A tryptophan on a helix, with a tyrosine and a phenylalanine one turn along, gave this site on Protein HRI1 from Sordariales its character. Several glutamates and a lysine-bearing strand lay around that aromatic patch. The binder was a 75-residue minibinder. All structures and binding outcomes here were computed from modelled interfaces, and none was measured.

Target sequence: MGDISIREYIRWLPDPPSEPTSTIVLTSPERRFVDIRILREPEPSPDGILPPSSLDWAIAGTSTSTSSSTPGSSSPSHSTWTHWIDSRHPLNPESFSDAGDMYPQPDGTVLERGSMVNPSTSILTKYEELWRDEPVVPDHLNSEGKPVCVVLELGRGEGEGGKKRGMVVRLGQYCQALVRDGDSVLVERMRWDGETGMWVRLVRIGEGEMPVEWAAYFGGEATVGDEVKVGGDVWTVVERC

Starting binder: MSLRERAQAILDRILADEDGVWDPERARRELAAILPGDFRMAVLARDGRRILLLYAPDPDGPDGRKVSLVVKDLR

Structure prediction before any mutation:
């Protein structure tokens, strides 16, 4: 059904772990993902609206994983994330990718180990990230239906050079969206609130329109190939399950 | 008037007539008079406010394309 992955901490070896962000990755069954990492703020923000300085990192793209073929082995699976949209590299995201070894833990979390340039030091550094998966559930308290997954894309197949690109992933109770327009980005995170029976915006950075509400409220009725026009942009449903 | 402006005027009138109380059945009925027949309507929460969101068939696009008409802050 896909994965909702919440980062519990990052550790830059040999330093102790910390979690300066609210980081949630939505990964569709076909391995399209939107990874949004928001710096924690000391005060709540009205309507989830945050300044661009609150964005630690946002990425959209595809992932692959290979599993260990040895049952009972301590050997990790290996994951690679290819960037199609990257807030740290808006004009050339395809030149960047991530990889890490994934170690399931006894408590159900997954420990990721790898190396990357630490943005605070500019030094290639070994890191660890601990992830906890949230169950994917339907968006209605009284619904007996299955959780919805839908992915929309903007700008796929239109080439390079700063063309507008976008991805929206709705996965059960979450919807996250990321648009690159030139060298700037637009980010949104929404979650189903069962008490009010409404989708609630948790994070919004930037100005512009994205089909997040369409994905949240109407995505369960979507068919691959459907088009949704928002703010003059035409988005296409590329995945549904 | 644009379709968005016409929809806004209908909703403003409904809210004025109902002393600010949102009536979704009246809204759906009156919007049906000006929107294509398969429009879709939702209400979403924004910082203690409620915002009506409309999607309707795109009159300038191919069959099946929807266009967003986000028209009303319901408080």
């Amino acid at each position: 059904m896909g994965d909702i992955s919440i980062r519990e901490y990052i550790r830059w070896l040999p330093d102790p772990p910390s979690e300066p962000t609210s980081t949630i990755v939505l990964t569709s069954p076909e391995r399209r993902f939107v990874d949004i990492r928001i710096l924690r703020e000391p005060e709540p923000s009205p309507d989830g609206i945050l300044p661009p300085s609150s964005l630690d990192w946002a990425i959209a793209g595809t992932s692959t994983s290979t599993s260990s073929s040895t049952p009972g082995s301590s050997s990790p699976s290996h994951s690679t994330w290819t960037h199609w949209i990257d807030s740290r590299h808006p004009l050339n995201p395809e030149s960047f990718s991530d990889a890490g070894d994934m170690y399931p833990q006894p408590d159900g979390t997954v420990l990721e180990r790898g190396s990357m340039v630490n943005p605070s030091t500019s030094i290639l550094t070994k890191y660890e990230e601990l992830w906890r998966d949230e169950p994917v559930v339907p968006d209605h308290l009284n619904s007996e239906g299955k959780p919805v997954c839908v992915v929309l894309e903007l700008g796929r197949g239109e080439g390079e050079g700063g063309k507008k690109r976008g991805m929206v992933v709705r996965l059960g109770q979450y919807c996250q969206a990321l648009v690159r327009d030139g060298d700037s980005v637009l980010v949104e995170r929404m979650r189903w609130d069962g008490e009010t029976g409404m989708w609630v915006r948790l994070v919004r950075i930037g100005e512009g329109e994205m089909p997040v509400e369409w994905a949240a409220y109407f995505g369960g009725e979507a068919t691959v190939g459907d088009e949704v026009k928002v703010g003059g942009d035409v988005w296409t449903v590329v995945e549904r399950c | 008037m644009s379709l968005r402006e016409r929809a806004q005027a209908i909703l403003d009138r409904i809210l004025a007539d109902e002393d600010g109380v949102w009536d979704p059945e009246r809204a759906r009925r009156e919007l049906a008079a000006i929107l294509p027949g398969d429009f879709r309507m939702a209400v979403l929460a924004r910082d203690g406010r409620r915002i009506l969101l409309l999607y309707a068939p795109d009159p300038d696009g191919p069959d099946g394309r929807k266009v967003s008409l986000v028209v009303k802050d319901l408080r």

The binder presented three strands. Ala42 and Leu44 on the first, with Leu53 and Tyr55 on the second, covered the target helix carrying Glu213, Trp214, Tyr217 and Phe218. The third paired backbone to backbone with target Glu227 and Lys229. Each step was made on the best design so far, called the parent.

## Step 1: R46Q+V70K

The R46Q+V70K variant was predicted to bind far more weakly than the parent. Binder Arg46, on the first strand, had formed salt bridges with target Glu188 and Glu213, while Val70, on the third, had no steady contact. The variant could not be placed reliably, leaving the cause unclear, and the parent stayed.

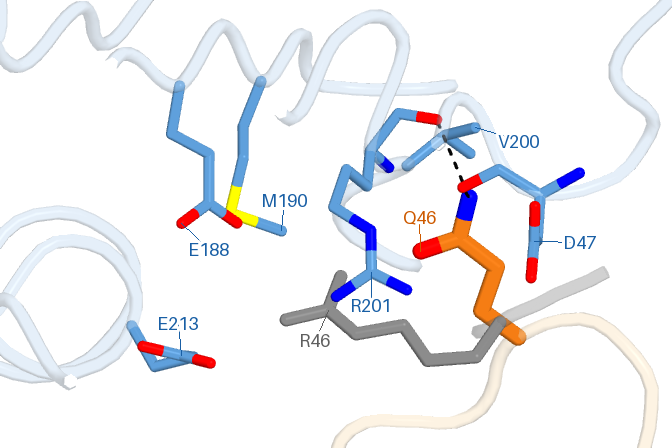
R46Q near target Glu188, Arg201 and Glu213, with the old side chain gray, the new one orange and target residues blue. Throughout, dashed lines are the polar contacts of just the one model drawn; the discussion ignores those that don't recur across predictions.

## Step 2: R46Q+G61D

With R46Q+G61D in place, the modelled binder bound far better. Gln46 gave up the arginine's salt bridges and only grazed target Met198, but it also removed a positive charge from beside target Arg201. In a binder loop, Asp61 formed a salt bridge with target Lys229, where glycine had made no lasting contact.

Elsewhere, binder Arg4 paired with target Glu209, Leu53 reached target Tyr217, and Tyr55 hydrogen-bonded to the backbone of target Glu227, which lost its bond to binder Lys66. Better charge matching may explain the gain, though neither change was isolated. Both were carried forward.

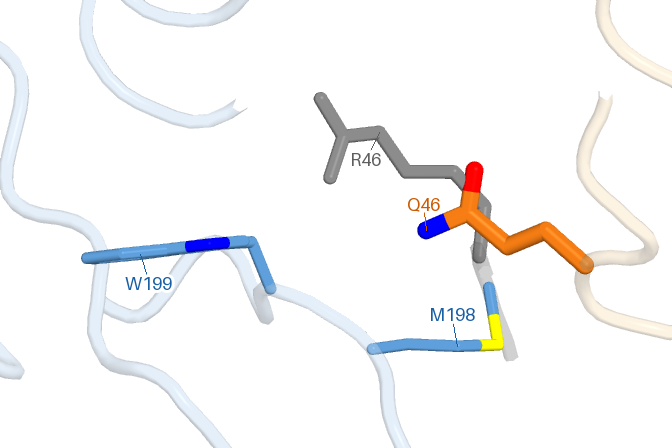
R46Q near target Met198 and Trp199, with the old binder laid onto the new pose.

## Step 3: L52F+Y55V

The computed complex with L52F+Y55V was far looser than the parent's. On the binder's second strand, Leu52 had no steady partner, but Tyr55 had rested against target Trp214, Phe218 and Val228. No dependable pose emerged. Valine lacks both the reach and the hydroxyl of tyrosine, making it the likelier culprit. The pair was dropped.

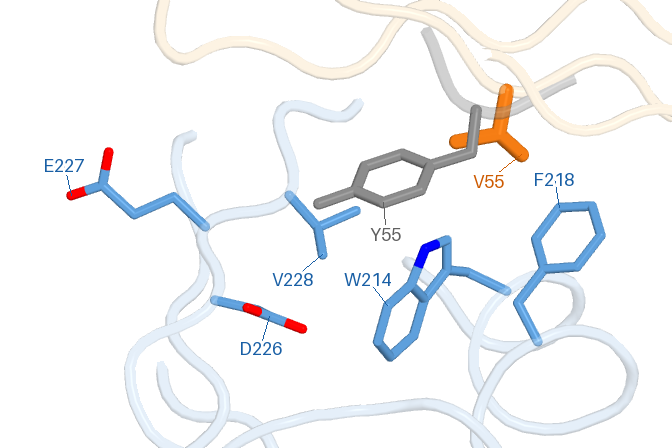
Y55V near target Trp214, Phe218 and Val228, with the variant laid onto the parent's pose.

## Step 4: R65A+K66R

For R65A+K66R, the predicted result was a large loss of binding. Binder loop residue Arg65 had paired with target Glu227 and leaned on Val234, while Lys66 bonded to target Lys229 through its backbone. Arginine could in principle keep that backbone bond, whereas alanine cannot make a salt bridge. That may have mattered, but there was no trustworthy structure to check, and neither change was kept.

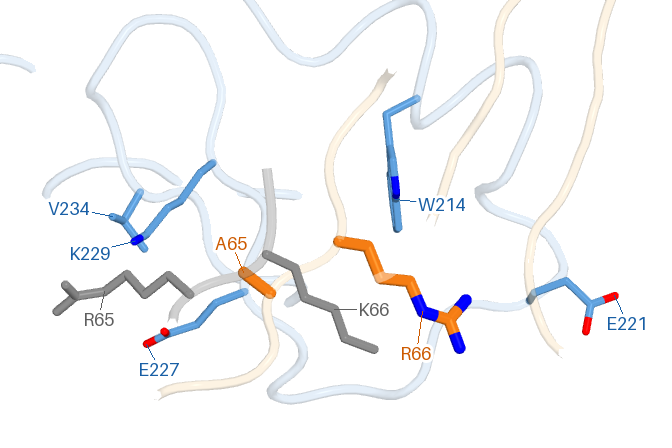
R65A and K66R near target Glu227, Lys229 and Val234.

## Step 5: L53R+Y55M

L53R+Y55M made for a far worse binder in the prediction. Binder Leu53 had sat against target Glu213, Tyr217 and Phe218. The changes put a charge at this largely aromatic patch and removed the binder's neighbouring Tyr55 ring. Either could explain why no convincing complex formed, and both were discarded.

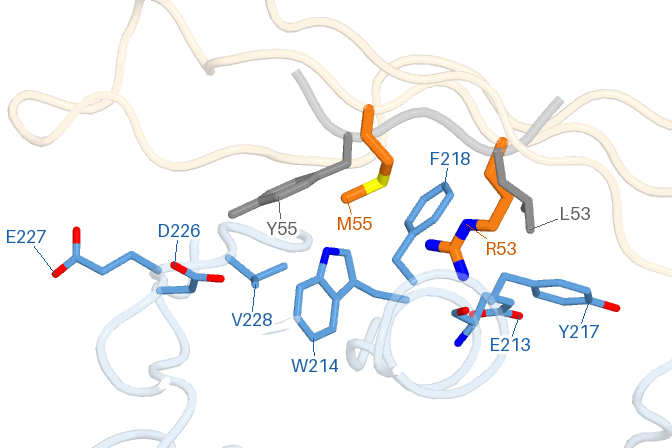
L53R and Y55M near target Trp214, Tyr217 and Phe218, with the variant laid onto the parent's pose.

## Step 6: R40M+R65P

The R40M+R65P variant was expected to bind much more weakly. Binder Arg40, on the first strand, had touched target Phe218 and paired with Glu221. Methionine removed that charge, while proline removed the partner of target Glu227 and may have constrained the loop before the pairing strand. The binding mode became uncertain, and the parent stood.

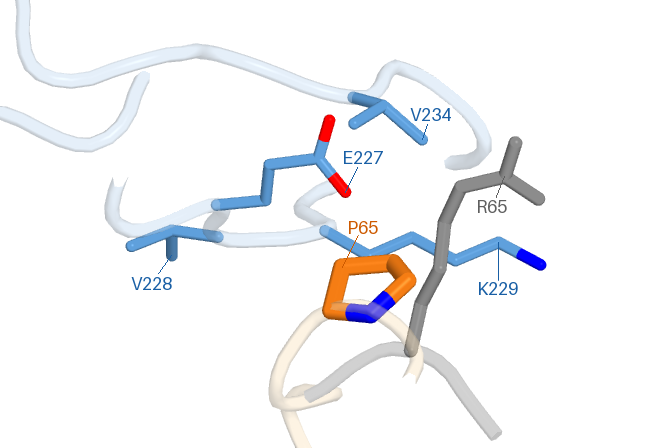
R65P near target Glu227, Lys229 and Val234.

## Step 7: D61E+S68D

With D61E+S68D in place, predicted binding was far worse. Glu61 retained the charge with which binder Asp61 had engaged target Lys229. Binder Ser68 had bonded to the backbone of that lysine and nestled against target Trp214, a spot where an aspartate might be costly to bury. With no reliable pose, that remained an inference. Neither change was kept.

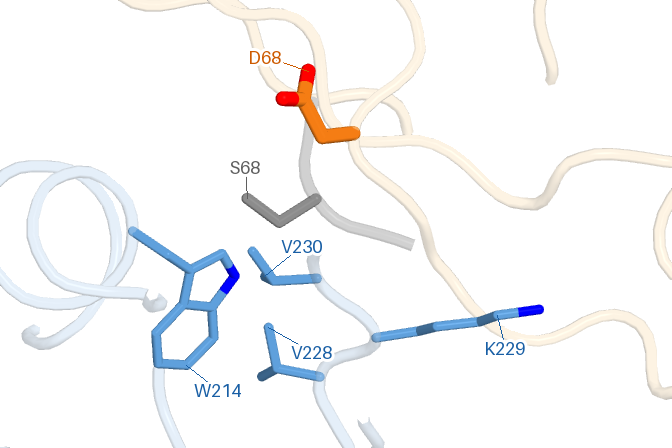
S68D near target Trp214, Lys229 and Val230.

## Step 8: L53I

The modelled complex with L53I was far looser than the parent's. Binder Leu53 had fitted against target Glu213, Tyr217 and Phe218, yet its isomer could not be docked with any certainty. Isoleucine branches closer to the backbone, so shape apparently mattered here as well as hydrophobicity. Leucine stayed.

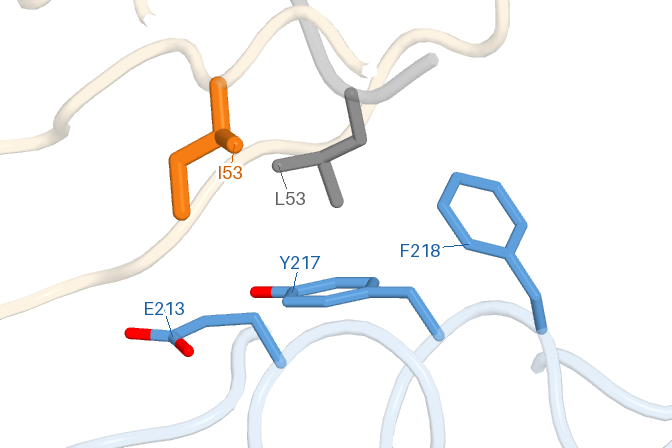
L53I near target Glu213, Tyr217 and Phe218.

## Step 9: L35V

For L35V, the computed result was a gain in binding. This binder loop position had no steady target contact with either side chain. Binder Arg40 gained packing against target Glu221, but the contacts did not really explain the improvement. L35V joined the parent.

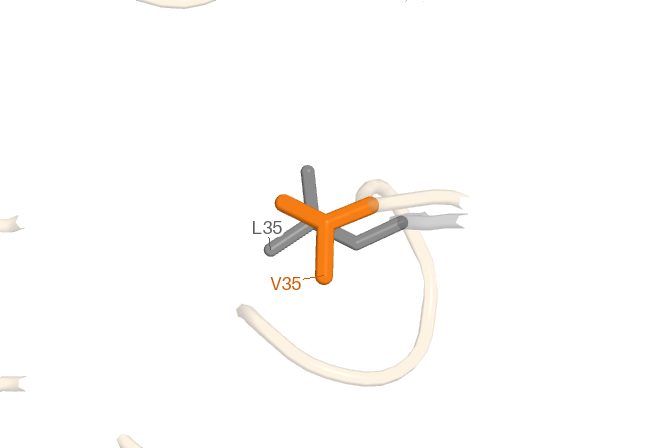
L35V, with no target residue close enough to be drawn.

## Step 10: Y55K

Y55K made for a far worse predicted binder. Binder Tyr55 had covered target Trp214, Phe218 and Val228 and bonded to the Glu227 backbone, and the variant found no credible placement. A flexible, charged lysine was presumably a poor substitute for a ring on that nonpolar surface. Tyrosine stayed.

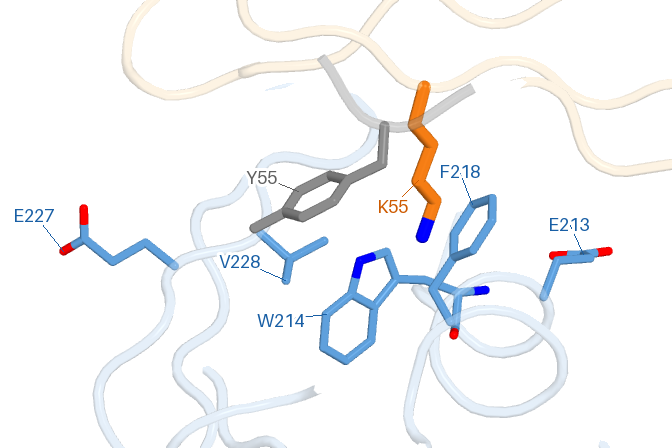
Y55K near target Trp214, Phe218 and Val228, with the variant laid onto the parent's pose.

## Step 11: R40N+V70K

The R40N+V70K variant was predicted to bind more strongly. Binder Asn40 still touched target Phe218 and replaced the salt bridge to Glu221 with a hydrogen bond. Binder Val70 by now contacted target Glu213, and lysine added a salt bridge to it. Binder Gln46 also gained a hydrogen bond to target Arg201, while Ser68 lost touch with target Trp214.

Both changes were carried forward, with the credit unresolved. V70K had been part of a large loss in step 1, so its effect probably depended on the surrounding sequence.

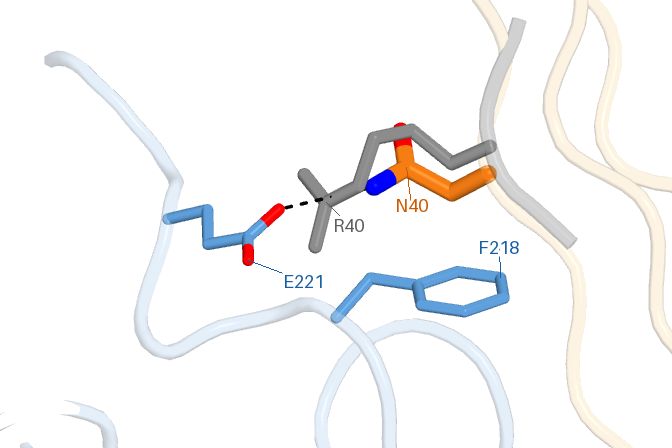
R40N near target Phe218 and Glu221.

## Step 12: R65K+S68T

With R65K+S68T in place, the modelled binder bound far worse. Binder Lys65 kept the salt bridge to target Glu227 but no longer lay against Lys229. Thr68 kept its backbone bond and added contact with target Val230. These small differences did not account for so large a drop. The pair was rejected.

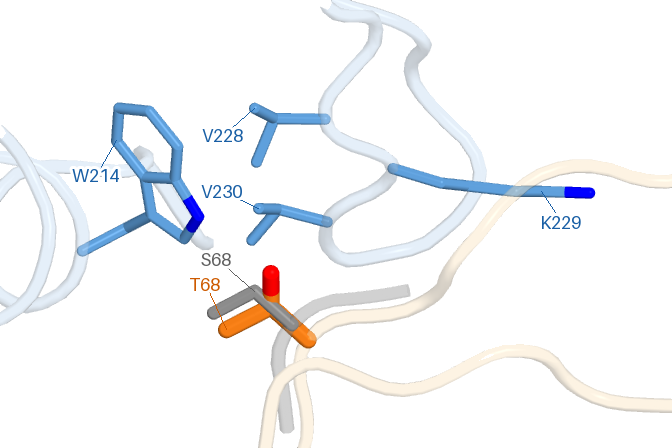
S68T near target Trp214, Lys229 and Val230.

## Step 13: L53V+V67K

The complex with L53V+V67K was computed to be much looser. Valine shortened the binder side chain facing target Tyr217 and Phe218 and, like isoleucine, branched near the backbone. Binder Val67 had touched target Lys229, so a lysine there risked repulsion. No settled pose was available to separate these explanations, and the parent remained.

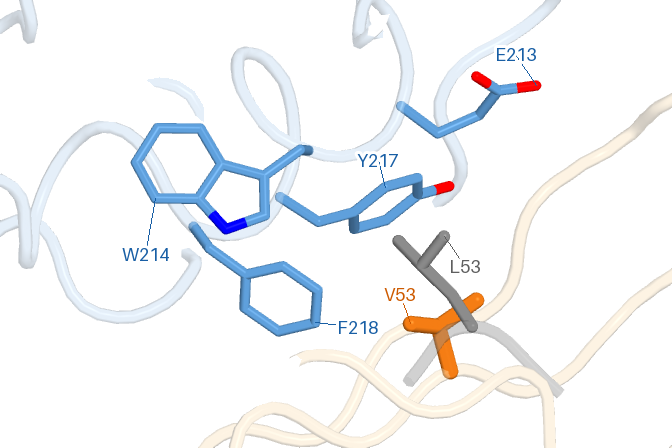
L53V near target Glu213, Tyr217 and Phe218.

## Step 14: N40R+K66R

For N40R+K66R, predicted binding was about level with the parent. Binder Arg40 restored the salt bridge to target Glu221, and Arg66 preserved the backbone bond to target Lys229. Neither was adopted, but the tolerance of K66R pointed toward R65A as the trouble in step 4, albeit on a different parent.

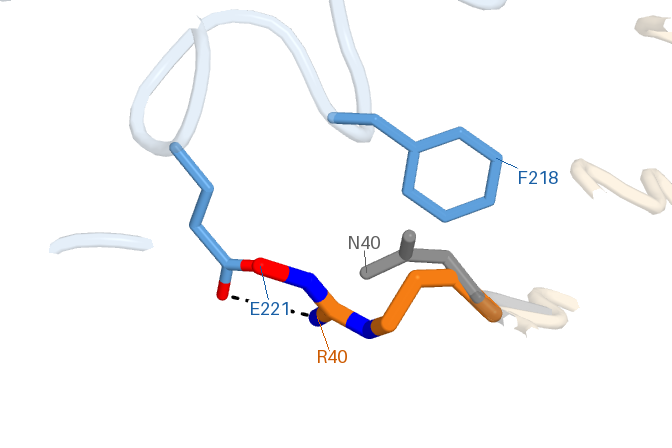
N40R near target Phe218 and Glu221.

## Step 15: N40D+S68Q

N40D+S68Q made for a worse binder in the model. Binder Asp40 stayed on target Phe218 but lost the hydrogen bond to Glu221, plausibly because both were acidic. Binder Gln68 added hydrogen bonds to the backbone of target Met210 and Trp214 and touched Val230. The extra contacts brought no net benefit, and both changes were dropped.

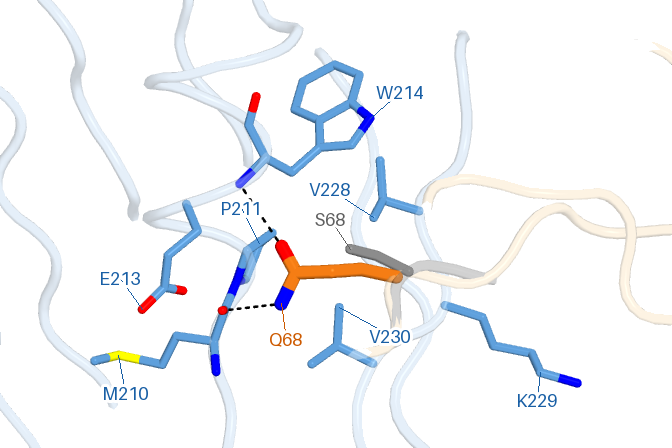
S68Q near target Met210, Trp214 and Val230.

## Step 16: N40R+Y55V

The N40R+Y55V variant was expected to bind far more weakly. Binder Arg40 again paired with target Glu221. Val55 still touched target Trp214 and Phe218 but lost Val228 and the bond to the Glu227 backbone. Since arginine had been tolerated in step 14, the missing tyrosine was the probable cause. The parent was retained.

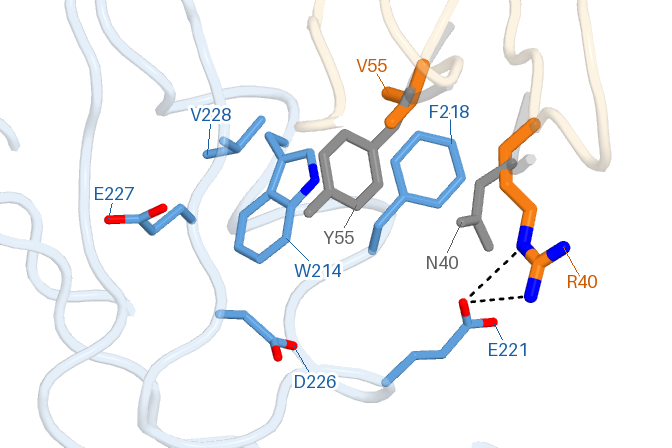
N40R and Y55V near target Trp214, Phe218, Glu221 and Val228.

## Step 17: N40M

With N40M in place, predicted binding was about the same. Binder Met40 lay against target Phe218 and Glu221 without the asparagine's hydrogen bond. That bond thus seemed dispensable, and R65P became the likelier problem in step 6. Asn40 stayed.

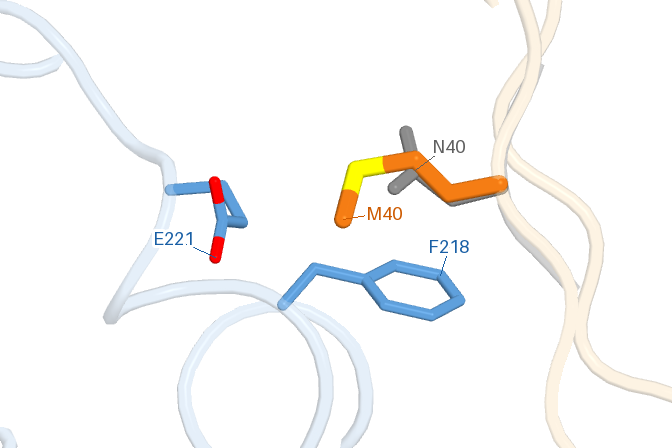
N40M near target Phe218 and Glu221.

## What the target wanted

The best design came from step 11. It carried L35V+R40N+R46Q+G61D+V70K and was predicted to bind far better than the start, with a confidently modelled interface.

Final binder: MSLRERAQAILDRILADEDGVWDPERARRELAAIVPGDFNMAVLAQDGRRILLLYAPDPDDPDGRKVSLKVKDLR

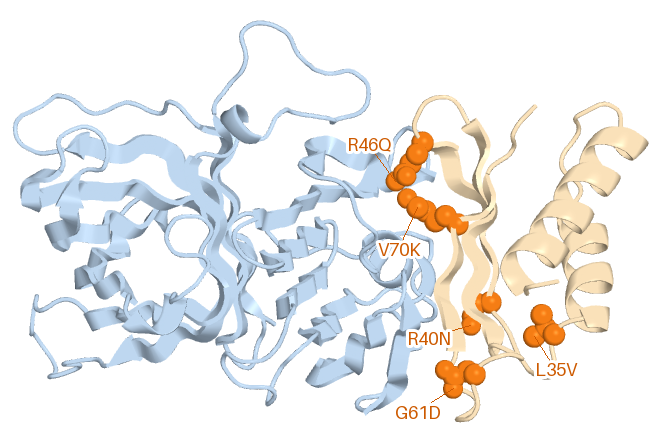
The whole final complex, with the target pale blue, the binder pale orange and side chains that differ from the start as orange spheres.

The predictions favored leucine at binder position 53 and tyrosine at 55 against the aromatic patch, supported by Ala42 and Leu44. Every variant replacing either of the two fared far worse. They also favored keeping the backbone pairing of binder residues 66 and 68 with target Lys229, along with a small serine at 68 and arginine at 65, although those side chains were only changed in pairs.

Around that core, the favored design matched the target's charges, with binder Asp61 facing Lys229, Lys70 facing Glu213 and a neutral Gln46 beside Arg201. Binder position 40 accepted asparagine, arginine or methionine. The predictions argued against beta-branching at 53, losing the ring at 55 and putting charge on the aromatic patch, and more tentatively against an acid facing target Glu221 or a lysine facing target Lys229.